# Fitting a minibinder to a Prevotella helicase-associated domain

How does a small protein cover an oily patch while accommodating the charges around it? That is the problem posed by this mostly helical site on a helicase-associated domain-containing protein from an unclassified Prevotella, where nonpolar side chains lie among acids and amides.

Target sequence: MARNREESWDAMYQLAVAYVMEHHQMPAKSNKEYANILNWWKYNRKKYNQGTLNNSHAEKLIELSKMRTIHELH

Starting minibinder, 90 residues: NNEGLSPAEVENFFYIFRQTLRLIRRRMKKLKKVPPKAKRIFRRLQKLVKAGDKKNISLILSLYSELLAILWKQMQKEAAEAAKAAGLNQ

Modelled complex:
């Protein structure tokens, strides 16, 4: 049962950032160790696309997506 | 705090941050130079996360934010230096 506690959301965001910082992409579907990152990303992206994600979280998802493309530009 | 995290949420927070610190350590190992302040903050984070005290969750998030900013800056610096050495200017 998911909670919308800001600290819990931010912890997952920070884990995702650490992963993308290291790997320059989200975990693959086959990655059991980091499945929580992929599931979190997909869930929040769905909320963003539906317009139901609060502005603070939406801004963080955009920043995370930019981190993936920075690797490609370098 | 009347609306604090449940015991399960606290446990999950520390589990997530142990995963986070493993990834950050790998990133730090790939840098040519790890700023000394980043090393100090990382060691503090390791101790706080190992202790698992929910009173420190806000401090952990604050220290991690600072650590990330330092490491990101160093990564960009090293990427720019590598691009200059290869004759790329992007």
């Amino acid at each position: 049962m998911a909670r919308n506690r800001e600290e819990s959301w931010d912890a997952m965001y920070q884990l995702a950032v650490a992963y993308v910082m290291e790997h320059h992409q989200m975990p693959a579907k086959s990655n059991k160790e980091y499945a929580n990152i992929l599931n979190w990303w997909k869930y929040n992206r769905k909320k963003y696309n539906q317009g139901t994600l609060n502005n603070s979280h939406a801004e963080k998802l955009i920043e995370l997506s930019k981190m993936r493309t920075i690797h490609e530009l370098h | 705090n009347n609306e604090g995290l449940s015991p399960a949420e606290v446990e999950n927070f520390f589990y997530i941050f142990r995963q986070t610190l493993r990834l950050i350590r790998r990133r730090m190992k790939k840098l040519k130079k790890v700023p000394p302040k980043a090393k100090r903050i990382f060691r503090r984070l390791q101790k706080l996360v190992k202790a698992g005290d929910k009173k420190n969750i806000s401090l952990i998030l604050s220290l991690y934010s600072e650590l990330l900013a330092i490491l990101w800056k160093q990564m960009q610096k090293e990427a720019a230096e590598a691009a200059k050495a290869a004759g790329l200017n992007q």

All structures and binding outcomes here are computed rather than measured. Each candidate makes one or more swaps in the working design, the best so far, and is compared with it. Residues belong to the binder unless marked as the target's.

## 1. T20W

T20, in binder helix 1, rests against target L15. By best estimate, does T20W strengthen, weaken or preserve binding?

Result: It greatly strengthens predicted binding and enters the working design. W20 touches target Q14 as well as L15. F13 gains contact with target E7 and S8, and S58 hydrogen-bonds to that E7, while F17 and I24 lose contacts. The large ring may both cover more surface and shift how the binder sits.

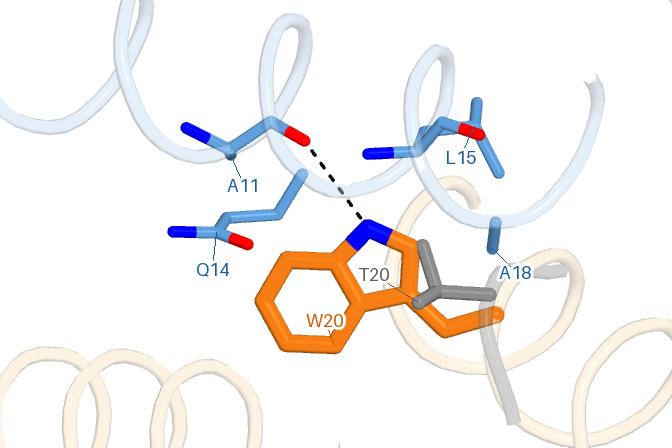
T20W beside target A11, Q14, L15 and A18, with the old side chain gray, the new one orange and target residues blue. These views use one predicted model apiece and draw its polar contacts as dashes; the description keeps to bonds found in a majority of the models.

## 2. Y15F

Y15, in helix 1, only grazes target E33 and N36. Is Y15F bad news for binding?

Result: Yes, predicted binding suffers badly, and Y15 stays. F15 grazes only target N36, while L61 gains contact with target D10. The missing hydroxyl may suit this polar edge, but such faint contacts do not explain so large a loss.

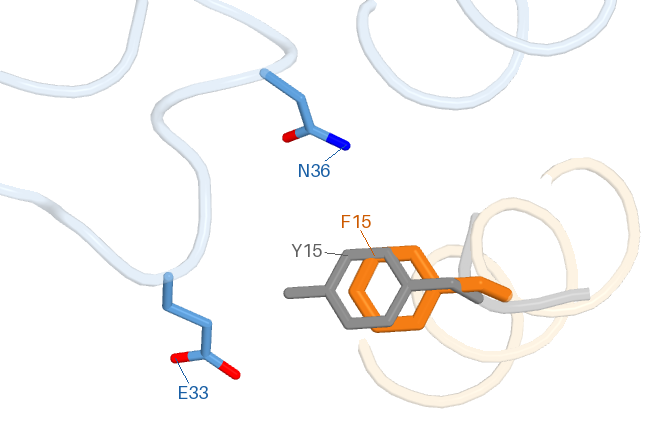
Y15F with target E33 and N36.

## 3. R27W

R27, in helix 1, forms a salt bridge with target E22. In which direction does R27W push binding?

Result: Downward, in the model, so R27 remains. W27 lies against target M21, but the bridge is gone and K30 stops packing against target E22. The new nonpolar contact apparently fails to repay what is lost around that acid.

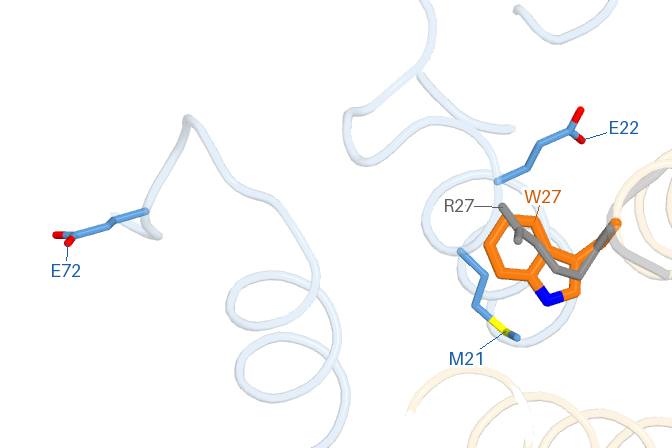
R27W with target M21, E22 and E72.

## 4. R22I

R22, also in helix 1, pairs with the charge of target E33. Would R22I be expected to raise or lower binding?

Result: Lower it, by a wide margin, and the swap is dropped. I22 finds no lasting partner. I24 gains target A18 as L68 loses it, and R27 picks up target M21. The salt bridge, which isoleucine cannot make, probably secures the binder to this target loop.

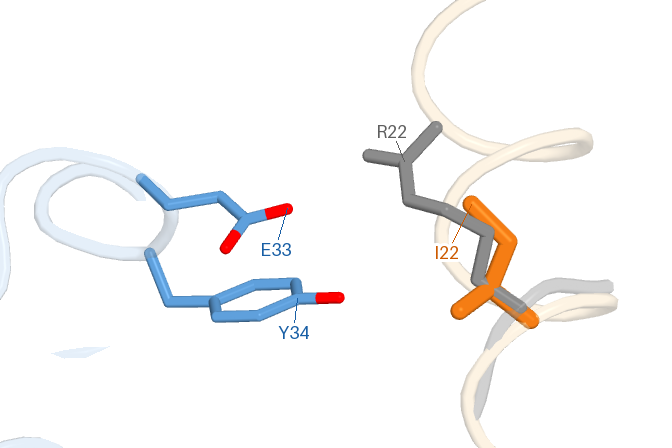
R22I with target E33 and Y34.

## 5. Y15I+L23R

In helix 1, Y15 brushes target E33 and N36, while L23 nestles against target A18, Y19 and Y34. How does Y15I+L23R change binding?

Result: It severely erodes predicted binding, and both swaps are discarded. The model cannot place this candidate reliably. Putting a charge into leucine's nonpolar niche could be costly, but losing Y15 already hurts on its own, so the blame cannot be assigned.

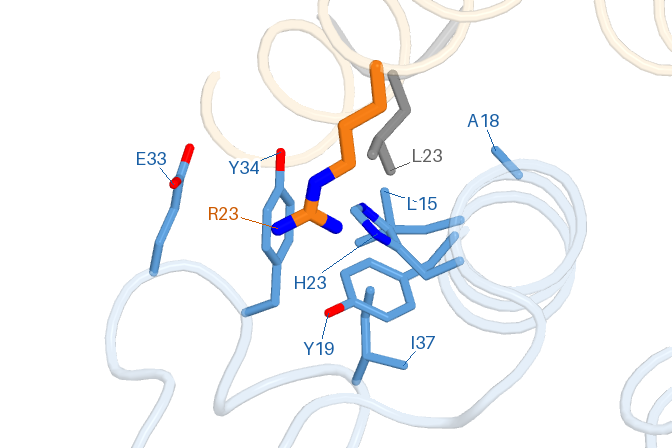
L23R overlaid on the earlier design's pose, near target A18, Y19 and Y34.

## 6. W20I

W20 lies across target Q14 and L15. Is W20I likely to strengthen, weaken or preserve binding?

Result: It weakens binding, by this estimate, so W20 stays. I20 touches the same two residues, but F13 loses target E7 and S8, and the S58 hydrogen bond disappears. Those contacts arrived with tryptophan, suggesting that in this design its benefit comes partly from positioning the rest of the binder.

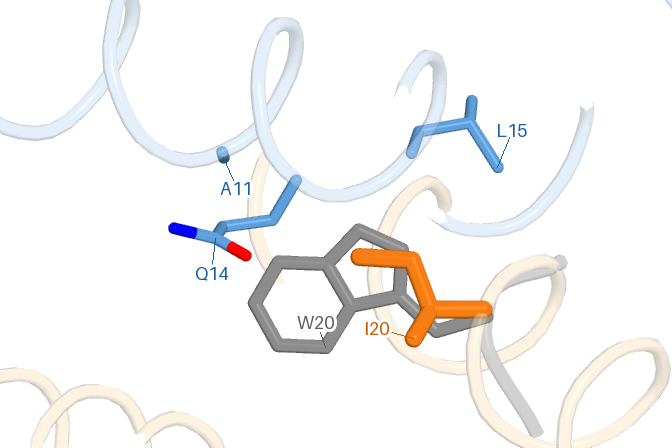
W20I with target A11, Q14 and L15.

## 7. L61I+E78D

In helix 3, L61 touches target E7 and A11, while E78 has no regular partner. Does L61I+E78D spell trouble for binding?

Result: No, predicted binding is about the same, and the working design stands. I61 keeps target E7 but loses A11, and D78 stays out of contact. Both swaps retain the original chemical character, which probably makes them easy to absorb.

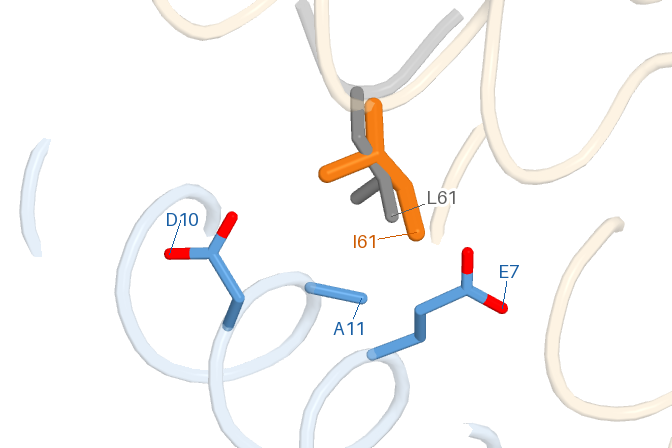
L61I with target E7, D10 and A11.

## 8. R27K

R27 still holds its salt bridge to target E22. Which way does R27K move binding?

Result: Sharply downward, as predicted, and arginine is kept. No dependable bound arrangement emerges. Lysine is shorter and offers fewer hydrogen bonds, yet it preserves the charge and fares worse than tryptophan. Positive charge alone is apparently not enough, and the size of the loss is unexplained.

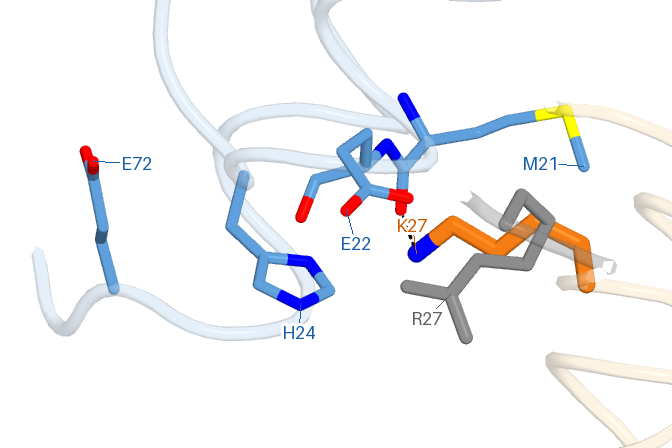
R27K with target M21, E22, H24 and E72.

## 9. Q19R+L61R

Q19, in helix 1, touches target L15 and Y34 and hydrogen-bonds to target N36 and the backbone of target E33. L61 meets target E7 and A11. Should Q19R+L61R raise or lower binding?

Result: Lower it greatly, the prediction says, and neither swap is kept. The binder's placement becomes uncertain. Despite the nearby acids, arginine may disrupt glutamine's hydrogen bonds, crowd leucine's space, or both.

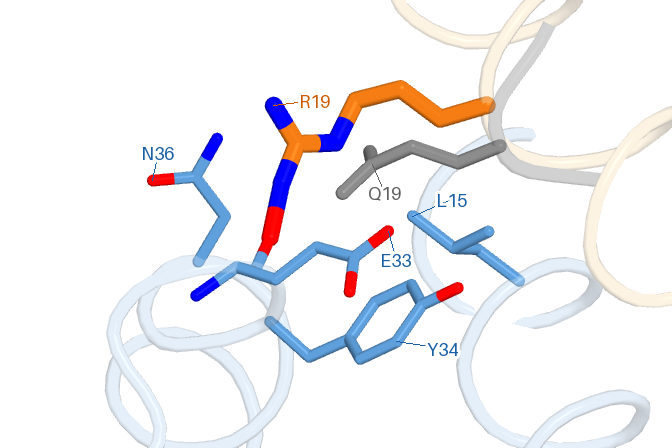
Q19R with target L15, E33, Y34 and N36.

## 10. W20K+L68F

W20 covers target Q14 and L15, while L68, in helix 3, meets target Q14, V17, A18 and M21. What does W20K+L68F do to binding?

Result: It erodes computed binding drastically, leaving no trustworthy model of the complex, and the pair is set aside. A lysine charge beside target L15 is a plausible cause, although the bulkier F68 changes at the same time.

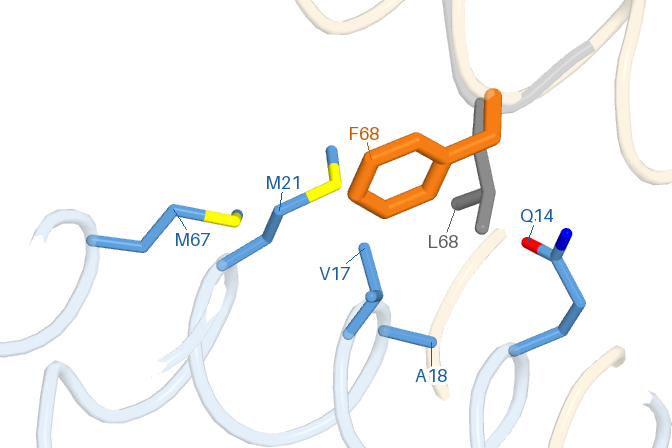
L68F superimposed on the earlier design's pose, near target Q14, V17, A18 and M21.

## 11. F13Y+Y64I

F13, in helix 1, sits against target E7, S8 and A11. Y64, in helix 3, only skims target Q14. Does F13Y+Y64I strengthen, weaken or preserve binding?

Result: It strengthens binding, by this estimate, and both swaps join the working design. Y13 keeps the ring's contacts and adds hydrogen bonds to target N4 and the backbone of target N4 and S8. I64 settles against target Q14, and I24 touches target A18. Either the added hydrogen bonds or the closer packing could be responsible.

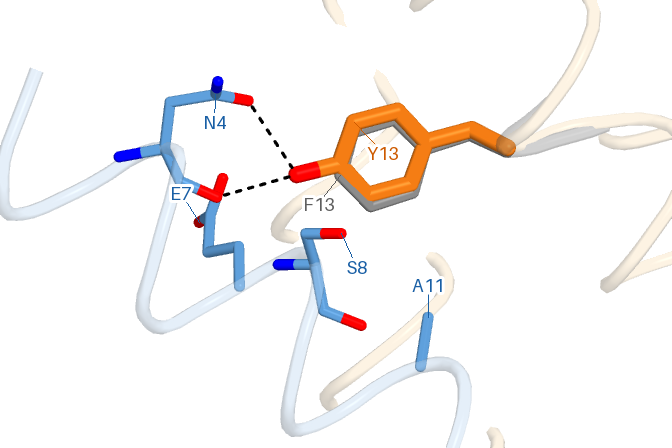
F13Y with target N4, E7, S8 and A11.

## 12. N2H+W20T

N2, in the binder's opening loop, scarcely reaches target E7. W20 now touches target Q14, L15 and A18 and hydrogen-bonds to the backbone of that Q14. Is N2H+W20T bad news for binding?

Result: No, predicted binding rises, and both swaps are carried forward. H2 hydrogen-bonds to target E7, while T20 touches only target L15. L23 gains target E22, the L61 backbone hydrogen-bonds to target Q14, and I24 loses target A18. Tryptophan's value seems to depend on its surroundings: with Y13, I64 and H2 present, it may no longer be needed for positioning. Neither swap can claim the gain alone.

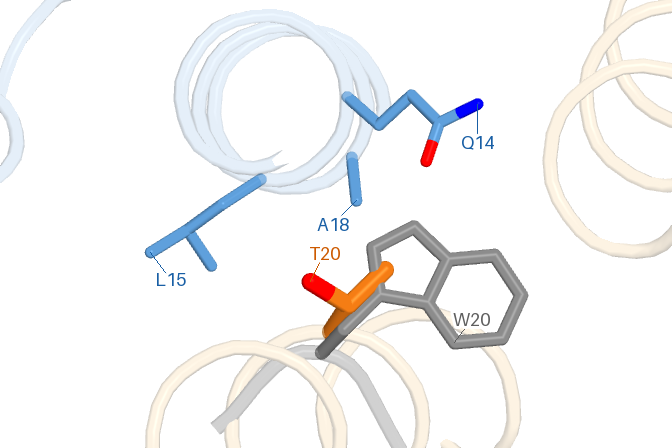
W20T with target Q14, L15 and A18.

## 13. L23N+L71Q

L23 sits among target A18, Y19, E22 and Y34, while L71, in helix 3, just brushes target M21. In which direction does L23N+L71Q push binding?

Result: Steeply downward, in the model, so both leucines stay. The candidate has no convincing docked position. Both swaps replace hydrocarbon with an amide. L23N is the likelier culprit because it disturbs more of the interface, but it is not tested alone.

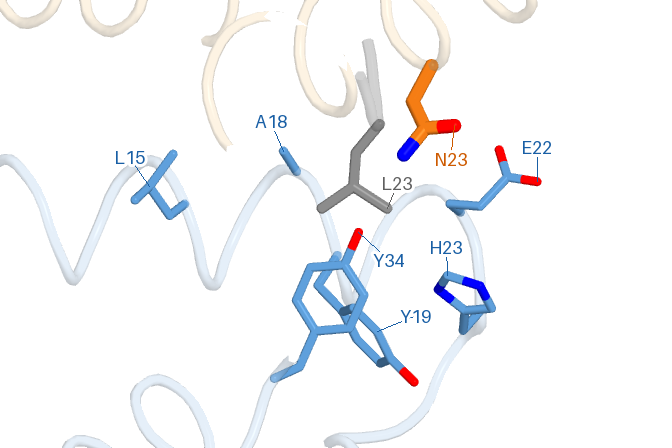
L23N with target A18, Y19, E22 and Y34.

## 14. L23V+L68F

L23 occupies the same niche, and L68 now rests on target Q14, V17 and A18. Would L23V+L68F be expected to raise or lower binding?

Result: Neither; binding likely stays about level, and the working design is unchanged. V23 loses only target Y19, F68 adds target M21, and R27 loses its bonds to target M21 and E22. Both positions seem to accept another nonpolar shape, though gains and losses may cancel. This also points toward W20K as the problem in candidate 10.

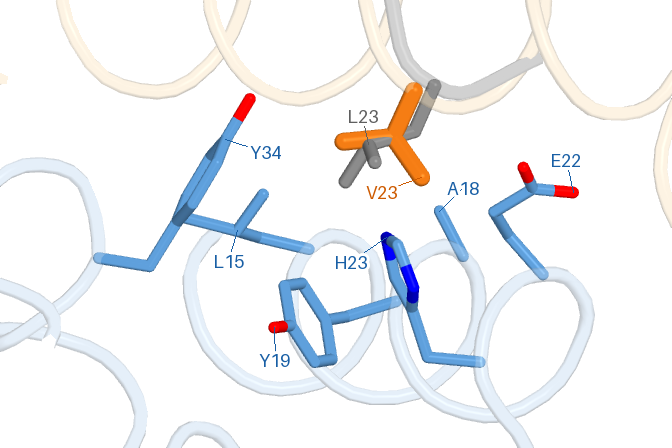
L23V with target A18, Y19, E22 and Y34.

## 15. P36K+M75Q

P36, in helix 2, makes no consistent target contact, and M75, in helix 3, leans on target M21. How does P36K+M75Q affect binding?

Result: It leaves predicted binding roughly as is and is not adopted. K36 also stays clear of the target, while Q75 hydrogen-bonds to the backbone of target M21. R27 gains packing against that methionine, and L23 loses target E22. At this edge, a polar contact can apparently replace a nonpolar one.

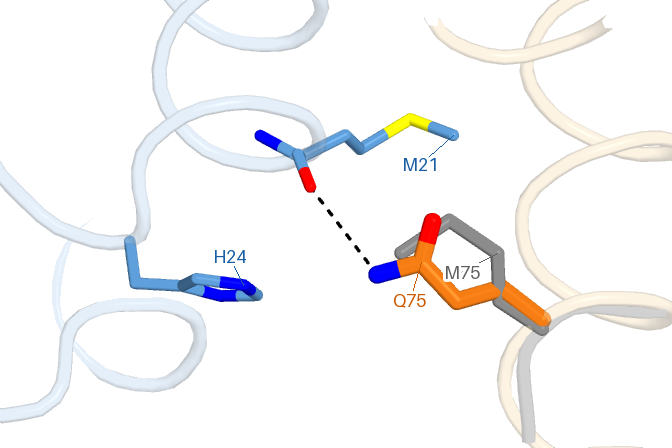
M75Q with target M21 and H24.

## 16. Y13F+R27E

Y13 hydrogen-bonds to target N4 and S8. R27 bonds to target E22 and the backbone of target M21. Does Y13F+R27E strengthen, weaken or preserve binding?

Result: It roughly preserves binding, by this estimate, and the working design stands. F13 keeps the packing without the hydrogen bonds, E27 hardly reaches target M21 and E22, and L23 loses that E22. The contacts do not explain this tolerance. Neither the hydroxyl nor the R27 bridge appears essential here, although replacing R27 hurts in the earlier design.

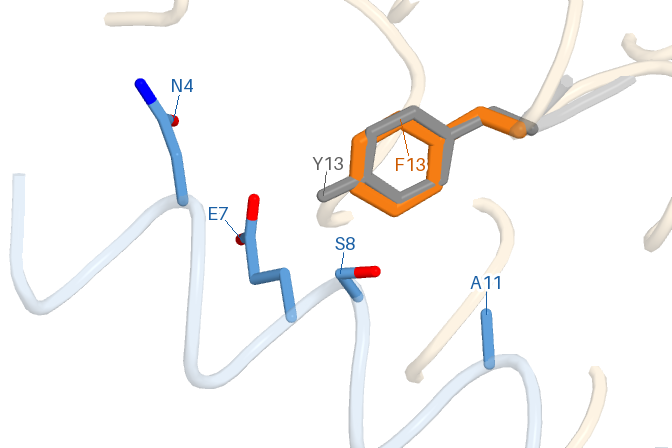
Y13F with target N4, E7, S8 and A11.

## What this target wants

The best design is candidate 12, which differs from the start by N2H+F13Y+Y64I. Its predicted binding is far better, and its interface is modelled with confidence.

Final sequence: NHEGLSPAEVENYFYIFRQTLRLIRRRMKKLKKVPPKAKRIFRRLQKLVKAGDKKNISLILSLISELLAILWKQMQKEAAEAAKAAGLNQ

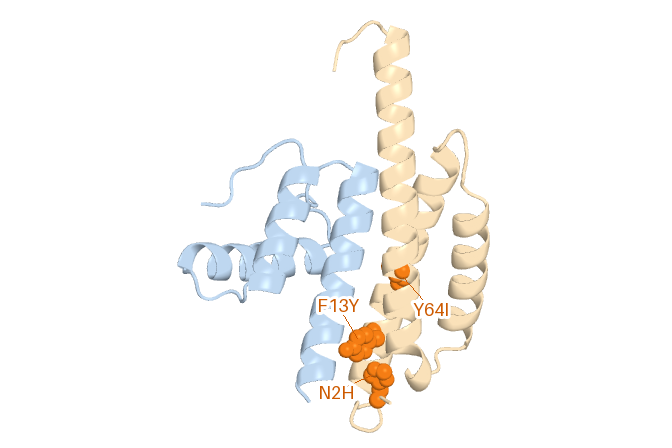
The final complex, with the target pale blue, the binder pale orange and side chains that differ from the start as orange spheres.

The predictions favor a nonpolar center. I16 covers target A11, M12 and L15, while L23 sits against target A18, Y19 and Y34. From helix 3, L61, I64, L68 and W72 follow the target helix from E7 to M21. Similar nonpolar side chains are tolerated at 23, 61 and 68 in the pairs tried. Position 13 carries an aromatic ring in every candidate, and position 20 works with tryptophan or threonine, depending on context.

Around that center, the predictions favor well-placed polar groups: Y15 and Q19 near target E33 and N36, R22 paired with target E33, and H2 and S58 bonding to target E7. R27 and K30 meet target E22, with R27 mattering less in the final design.

The clearest changes to avoid are removing the Y15 hydroxyl or the R22 charge, and assuming that lysine can stand in for R27. Arginine at 19 or 61, lysine at 20, and arginine or asparagine at 23 also accompany large predicted losses, though each is tested only alongside another swap.